The target is an alpha/beta hydrolase from Bradyrhizobium.

Target sequence: MPDCVIVRAHGTQLDLLREEASRIARAAKIDWSIERADEGAHFCFENAEAKKAFVTICKHFDMPHRDA

Starting antibody Fv, with VH and VL each numbered sequentially: VH: EVQLVQSGAEVKKPGASVKVSCKASGYTLTDYIMHWVRQAPGQGLEWIGGIYLGADIIKYRQKFQGRVTMTADTSTSTVYMELSSLRSEDTAVYYCARVDPGPYGIKFLGGLGVWGQGTLVTVSS VL: DVQVTQSPSSLSASVGDRVTITCRSSQSLPLPIFSEALSWYLHKPGKAPQLLIYEASTRASGVPDRFSGSGSGTDFTLTISSLQPEDFATYYCMQNFVMPYTFGQGTKVEIK

Modelled complex:
């Protein structure tokens, strides 16, 4: 999937991000995926608007994130 | 019906602490961020912090860091805000408030739609 | 931190007047679905604040049609199309794009 964000999150914060990614994807009727790697969790979305929604959550909580 | 009911007014001396409660009903406390906002006499609204139990997230405005503690008791659906080392400038009405859901049903991106009735805390020397 | 600044600090108006209050943020506040993390509140002494507008332009449930919000980027406006007696109050904008949330300093709307 072309629109990805890398986030360093653990425990209940990672659970929040997975839940919200799933919520965004259902509302937008698109697919998403997550893959863990050494640099962090890669959250990937079918379109840029869903990624922007997910990034808004990261910014709201001041969670470190970057585009992949 | 969603409601927030706060504890009663408090009178405190400088250096003391106050613990204000906010009992939530009509929704699941862990699903939403509970925010605290105050208004000192003659001043505007000031955000103090928020607690999101479902994600173990607690954030405070930096000026209150070290003096404020937010906790909760999920069995009673109650959130607490404790402010220590009270000063006369901490005299204010303290409100708890919950955000209504925003885009995509995200539970923390709307506006502060539900408010408690306010708790007056008076700090007098 | 994101700062928000309101204008004017106070105004005097008559019932039936069109009232405009502006709010400017120190950075843009984008939300998904092309809205903005800017909300407007009405506050009367002795009462809790009341949400009027959220996401820059969405009217909260139960809020009369005379209240509208507009703007994007850093410039936002609350408009009261025909001021009513119950509208004399202090109005605040707030950003909830990033914690800590910040309020404008308030605009007091007084009867002329």
């Amino acid at each position: 999937m072309p629109d990805c964000v890398i986030v360093r999150a653990h425990g209940t914060q990672l659970d929040l991000l997975r839940e919200e990614a799933s919520r965004i994807a259902r509302a937008a009727k698109i697919d998403w995926s997550i893959e863990r790697a050494d640099e962090g969790a890669h959250f990937c979305f079918e379109n840029a608007e869903a990624k922007k929604a997910f990034v808004t959550i990261c910014k709201h909580f001041d969670m470190p994130h970057r585009d992949a | 019906e969603v409601q927030l009911v706060q504890s009663g007014a408090e009178v405190k001396k400088p250096g003391a602490s106050v613990k204000v409660s906010c009992k939530a009903s009509g929704y699941t406390l862990t699903d939403y961020i509970m925010h605290w906002v105050r208004q000192a006499p003659g001043q505007g609204l000031e955000w103090i912090g928020g607690i999101y139990l479902g994600a173990d997230i607690i954030k405070y405005r930096q000026k209150f860091q070290g003096r404020v503690t937010m906790t909760a008791d999920t069995s009673t659906s109650t959130v607490y805000m404790e402010l220590s080392s009270l000063r006369s400038e901490d005299t204010a009405v303290y409100y708890c408030a919950r955000v209504d859901p925003g885009p995509y049903g995200i539970k923390f991106l709307g506006g502060l739609g539900v408010w408690g009735q306010g708790t007056l805390v008076t700090v007098s020397s | 931190d994101v700062q928000v600044t309101q204008s004017p600090s106070s105004l005097s108006a008559s019932v039936g007047d069109r009232v405009t209050i502006t709010c400017r943020s120190s950075q843009s506040l984008p939300l998904p679905i092309f809205s903005e993390a800017l909300s407007w509140y009405l506050h009367k002494p002795g009462k809790a604040p009341q949400l009027l507008i959220y996401e820059a332009s969405t009217r909260a449930s139960g809020v009369p049609d005379r209240f509208s919000g507009s703007g994007s980027g850093t410039d936002f406006t609350l408009t009261i199309s025909s001021l009513q007696p119950e509208d004399f109050a202090t109005y605040y904008c707030m950003q909830n794009f990033v914690m800590p949330y910040t309020f404008g300093q308030g605009t007091k709307v007084e009867i002329k």

Every structure and binding outcome here comes from a computed prediction, not a measurement.

Q: VL P32, in CDR-L1, rests against target A53. What does VL P32A do?

A: Predicted binding is about the same, so the starting design remains the current lead. Alanine makes no steady target contact, and VL F97 shifts from target K59 to T56. The proline's contact appears dispensable in this setting.

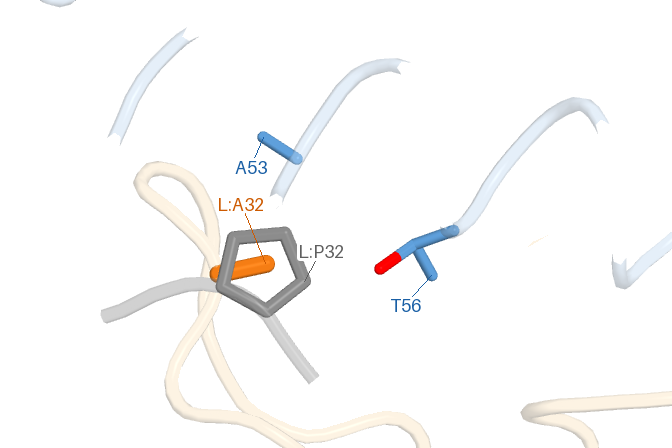
VL P32A beside target A53 and T56, with the old side chain in gray, the new one in orange and target residues in blue. Here and below, any dashes link polar atoms that lie close in one sampled model; some don't hold up in repeat predictions, and the text doesn't count them.

Q: VH K107, in CDR-H3, holds its positive charge near that of target R23. How does VH K107F fare?

A: The modelled interaction is essentially unchanged, and the change is not kept. Phenylalanine removes the like-charge pairing and leans on target L16, which suggests that trading the charge for a hydrophobic group is not enough by itself.

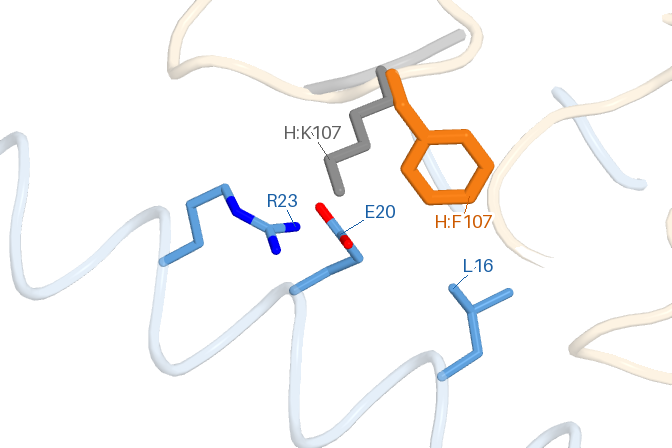
VH K107F with target L16, E20 and R23.

Q: In CDR-H2, VH Y52 lies against target L16 and F61, while VH A55 touches L16 and hydrogen-bonds to target T12 through its backbone. What happens with VH Y52K and A55S together?

A: The pair is computed to be unfavorable and is dropped. The variant cannot be placed reliably on the target. Putting polar groups beside a hydrophobic patch is a plausible cause, though the two effects cannot be separated.

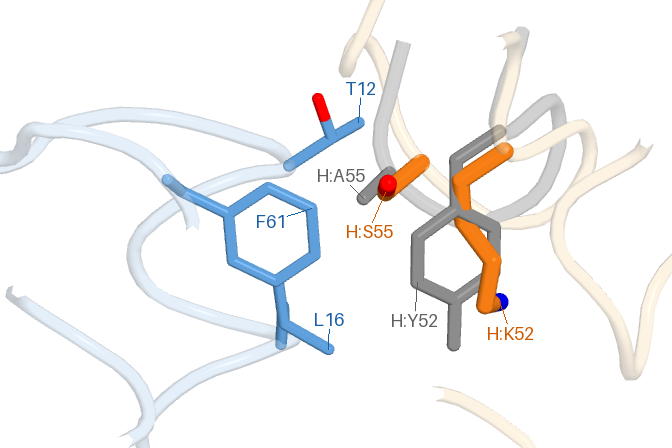
VH Y52K and A55S, laid onto the earlier design's pose, with target T12, L16 and F61.

Q: VH I33, in CDR-H1, contacts target F61, and VH K107 sits near target R23. What if VH I33Y is combined with K107W?

A: This variant is expected to reduce affinity, so the current lead stands. No dependable binding pose emerges. Two bulky aromatics may crowd the interface, but either change could be responsible.

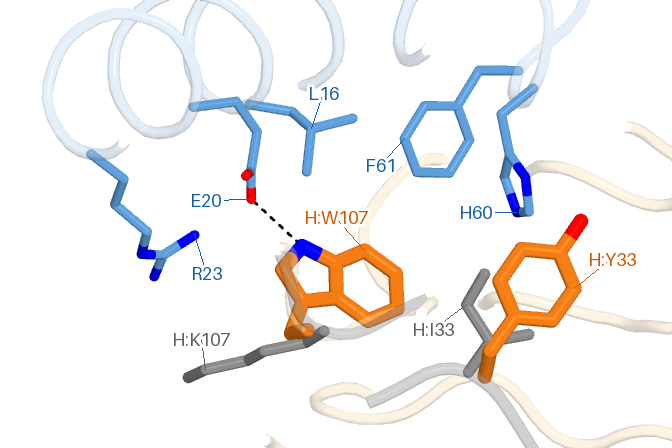
VH I33Y and K107W with target L16, E20, R23, H60 and F61.

Q: What does VH K107P do to that same lysine beside target R23?

A: It is predicted to boost binding greatly, and the variant becomes the current lead. Proline packs against R23, where lysine brought a like charge. Since phenylalanine also removes the charge without benefit, proline's compact shape or its restraint on the loop backbone probably matters too.

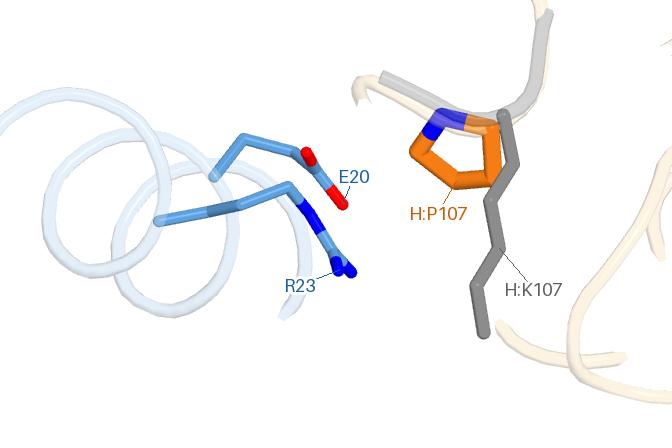
VH K107P with target E20 and R23.

Q: VH G54, in CDR-H2, only grazes target T12. How does VH G54P compare?

A: The modelled interaction gets weaker, and glycine stays. Proline also just brushes T12. VH F108 gains a backbone hydrogen bond to target H60, but VH Y52 loses its packing with target F61, as does VH D56 with T12. A rigid residue here may pull its neighbors out of position.

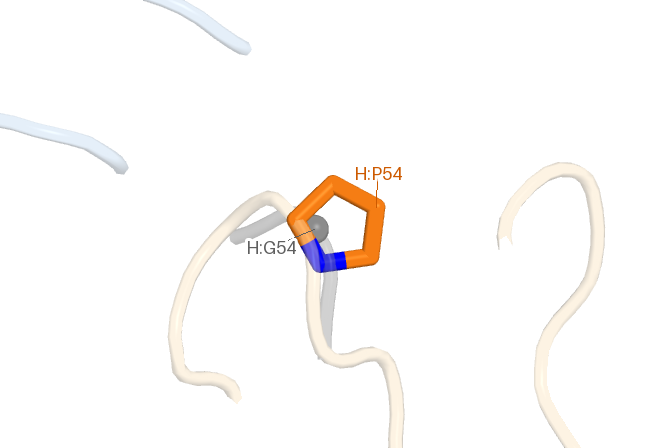
VH G54P, with no target residue close enough to be drawn.

Q: VH F108, in CDR-H3, nestles among target E20, I57, H60 and F61. What follows from VH F108I?

A: The change is computed to be strongly unfavorable and is set aside. The resulting pose is too uncertain to read contacts from. Isoleucine is still hydrophobic, so this spot likely needs the breadth and flatness of an aromatic ring.

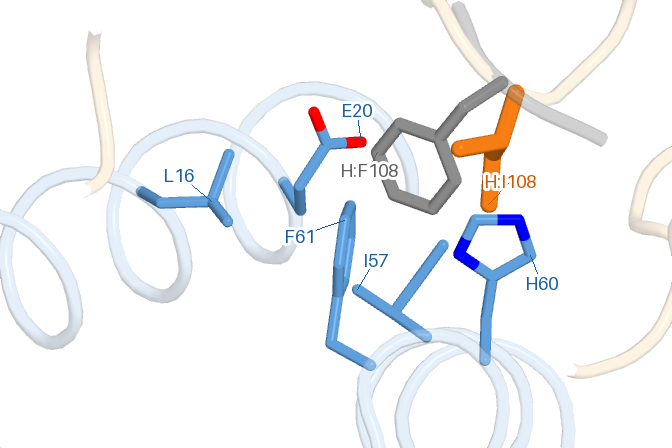
VH F108I with target L16, E20, I57, H60 and F61.

Q: VH G54 skims target T12, and VL V98, in CDR-L3, lightly touches target K59 and H60. What about VH G54K with VL V98A?

A: Together they are expected to enhance affinity, and both join the current lead. VH K54 forms a salt bridge with target E19, while VL A98 just reaches H60. Elsewhere, VH K59 pairs with target D62, VH I106 meets target R23 and VH P107 meets target F61, although VH D56 and Y104 give up some packing. The new charge pairs are an appealing explanation, but neither change is tested alone.

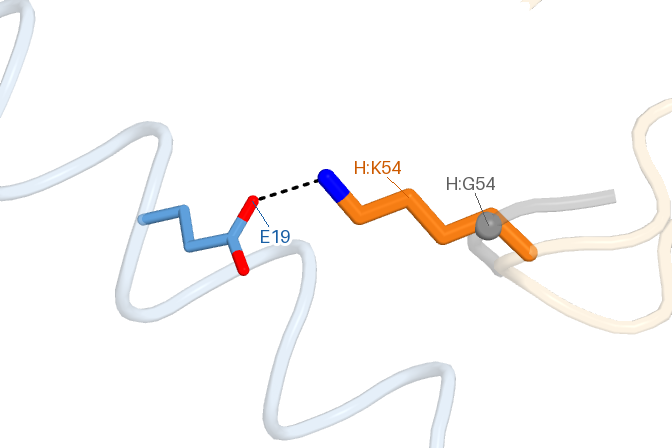
VH G54K with target E19.

Q: VL F34, in CDR-L1, covers I24 and A27 on a target helix. What is the effect of VL F34V?

A: The modelled interaction gets much weaker, so phenylalanine is retained. Valine has no steady hold on the target, probably because it is too short. Farther away, VH A55 leaves target L16 and moves its backbone hydrogen bond from T12 to Q13, and VH I106 loses target R23.

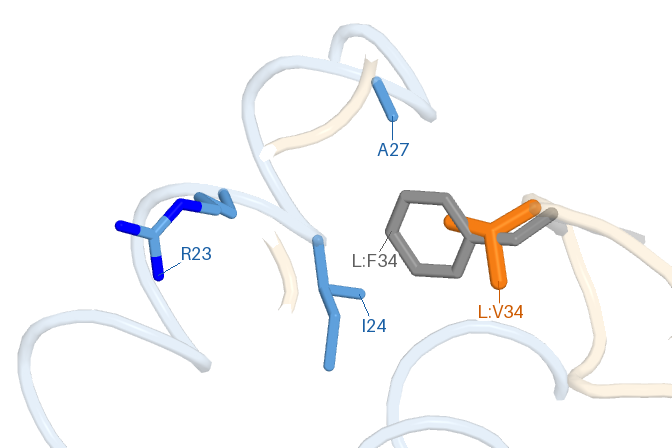
VL F34V with target R23, I24 and A27.

Q: VH Y52 spans target L16 and F61. How does VH Y52N fare?

A: It is predicted to diminish binding sharply and is not kept. No trustworthy pose is found. This single change points to the tyrosine itself as important, presumably because its ring covers hydrophobic surface that a small amide cannot.

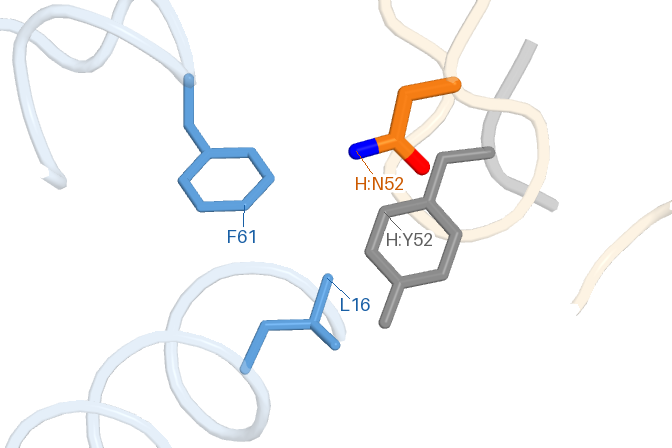
VH Y52N with target L16 and F61.

Q: In CDR-H3, VH D100 has no consistent target contact, and VH I106 rests on target R23. What do VH D100N and I106L do together?

A: The combination is expected to reduce affinity substantially, and neither is carried forward. VH N100 still makes no steady contact, while VH L106 touches target E20, R23, I24 and I57, and VH Y104 adds packing. However, the VH K59 salt bridge to target D62 disappears, along with the contacts of VH P107 with target F61 and VL L31 with target A53. The loop may rearrange at a net cost, though which change drives this is unclear.

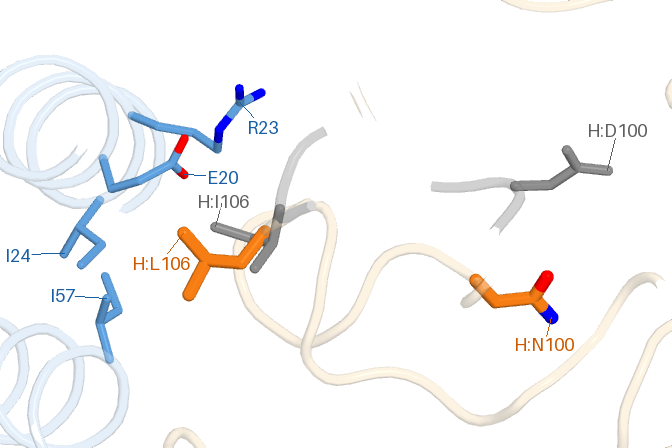
VH D100N and I106L with target E20, R23, I24 and I57.

Q: VL F97, in CDR-L3, sits against target T56 and makes a backbone hydrogen bond to target H60. What happens with VL F97I?

A: The change is computed to be favorable and enters the current lead. Isoleucine keeps the T56 contact without the hydrogen bond. A smaller, branched side chain may fit more comfortably, but the contacts do not explain the gain.

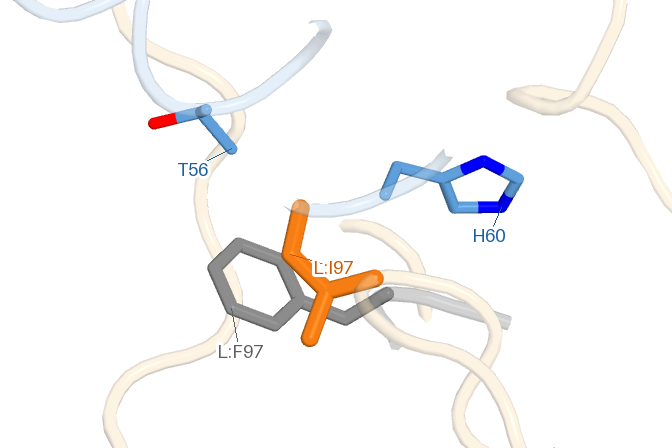
VL F97I with target T56 and H60.

Q: VL A98 makes only glancing contact with target H60. What does VL A98K do?

A: Lysine is predicted to diminish binding, so alanine stays. The longer side chain packs against H60, and VH K54 and Y104 gain packing too. Yet the VH K59 salt bridge to target D62 is lost, and VH I106 and P107 lose target R23 and F61, respectively. Making room for lysine may disturb more useful contacts.

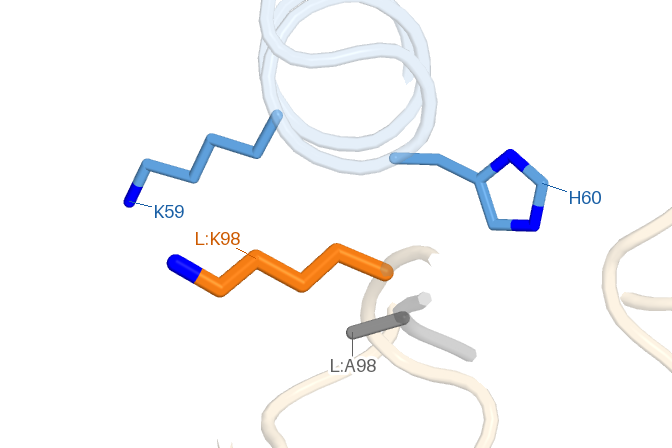
VL A98K with target K59 and H60.

Q: VL L31, in CDR-L1, lies along target A53, T56 and I57. How does VL L31V compare?

A: Expected affinity holds roughly level, and the current lead is unchanged. Valine keeps only T56, which VL P32 now also touches, while VL I33 loses target A28. The loop seems able to accommodate a shorter hydrophobic residue here.

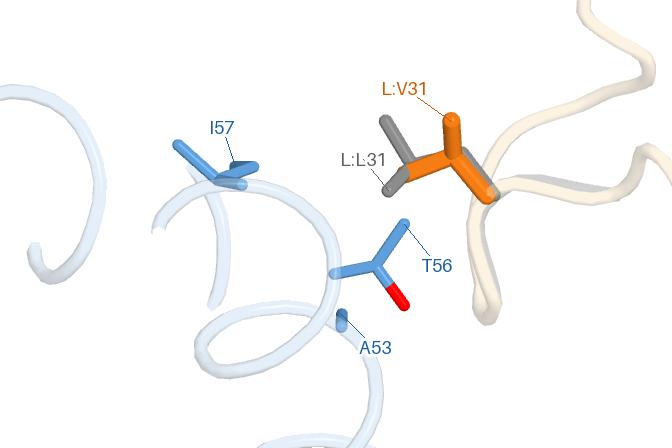
VL L31V with target A53, T56 and I57.

Q: VL Y101, in CDR-L3, both packs against target H60 and hydrogen-bonds to it. What follows from VL Y101A?

A: The variant is computed to be highly unfavorable and is discarded. Alanine provides neither interaction. VH Y104 and I106 pick up packing around target I24, but the salt bridge to target D62 and contacts at F61 and A53 are lost. Tyrosine likely suits histidine by offering a ring and a hydrogen-bonding group in one side chain.

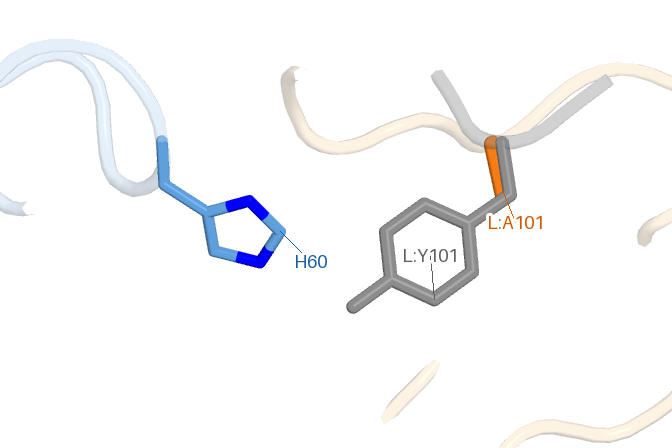
VL Y101A with target H60.

Q: In the current lead, VH F108 contacts target I57, H60 and F61. What is the effect of VH F108S?

A: The modelled interaction gets far weaker, and phenylalanine remains. Serine touches only F61, VH P107 loses target E20 and F61, and VL L31 loses target A53. As with isoleucine, the likely problem is the missing ring, which may also brace its neighbors.

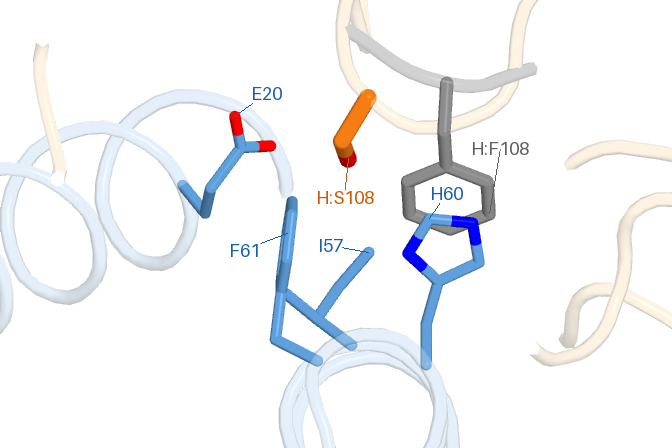
VH F108S with target E20, I57, H60 and F61.

Q: VL P30, in CDR-L1, makes no lasting contact with the target. What does VL P30L do?

A: It is expected to enhance affinity, and this variant becomes the current lead. Leucine makes no steady contact either, but nearby VL I33 now reaches target A53. The effect is probably indirect, with the loop settling differently once proline's constraint is gone.

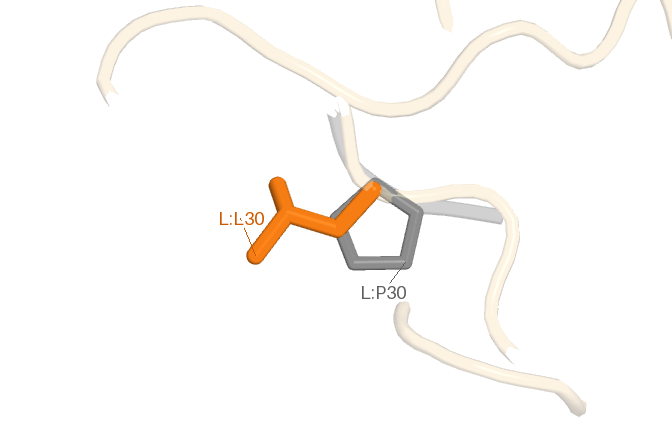
VL P30L, with no target residue near enough to be drawn.

The best design overall carries VH G54K and K107P with VL P30L, F97I and V98A. Its interface is predicted with confidence, and its modelled interaction is far stronger than that of the starting design.

Final sequence: VH: EVQLVQSGAEVKKPGASVKVSCKASGYTLTDYIMHWVRQAPGQGLEWIGGIYLKADIIKYRQKFQGRVTMTADTSTSTVYMELSSLRSEDTAVYYCARVDPGPYGIPFLGGLGVWGQGTLVTVSS VL: DVQVTQSPSSLSASVGDRVTITCRSSQSLLLPIFSEALSWYLHKPGKAPQLLIYEASTRASGVPDRFSGSGSGTDFTLTISSLQPEDFATYYCMQNIAMPYTFGQGTKVEIK

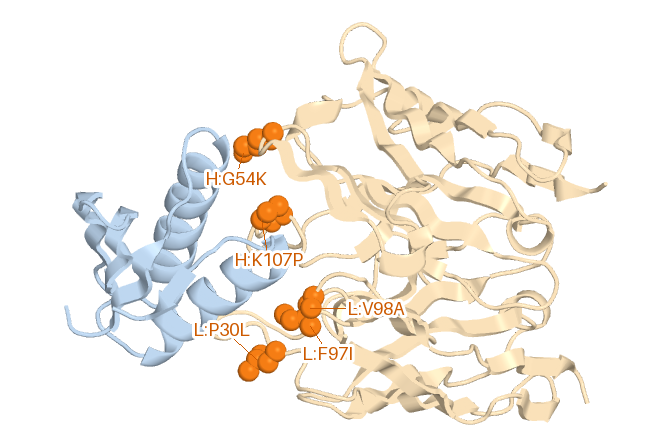
The whole final complex, with the target in pale blue, the binder in pale orange and side chains that differ from the start as orange spheres.

For this target, the predictions favor aromatic anchors on a largely helical surface. VH F108 sits on target I57, H60 and F61, VH Y52 on target L16 and F61, and VL F34 on target I24 and A27, while VL Y101 supplies packing and a hydrogen bond at target H60. Every non-aromatic replacement tried alone at these positions is computed to be strongly unfavorable.

Around the anchors, the predictions favor proline at VH 107, isoleucine at VL 97 and leucine at VL 30. The best-ranked designs also pair lysines at VH 54 and 59 with target E19 and D62, keep VL 98 small, and hydrogen-bond to target T12 through VH A55 and D56. VL 31 and 32 each tolerate the smaller residue tried.

The predictions argue against proline at VH 54, lysine at VL 98, and the combinations VH I33Y with K107W and VH D100N with I106L. They also caution against extra packing that comes at the expense of the salt bridge to target D62 and the contact between VH P107 and target F61.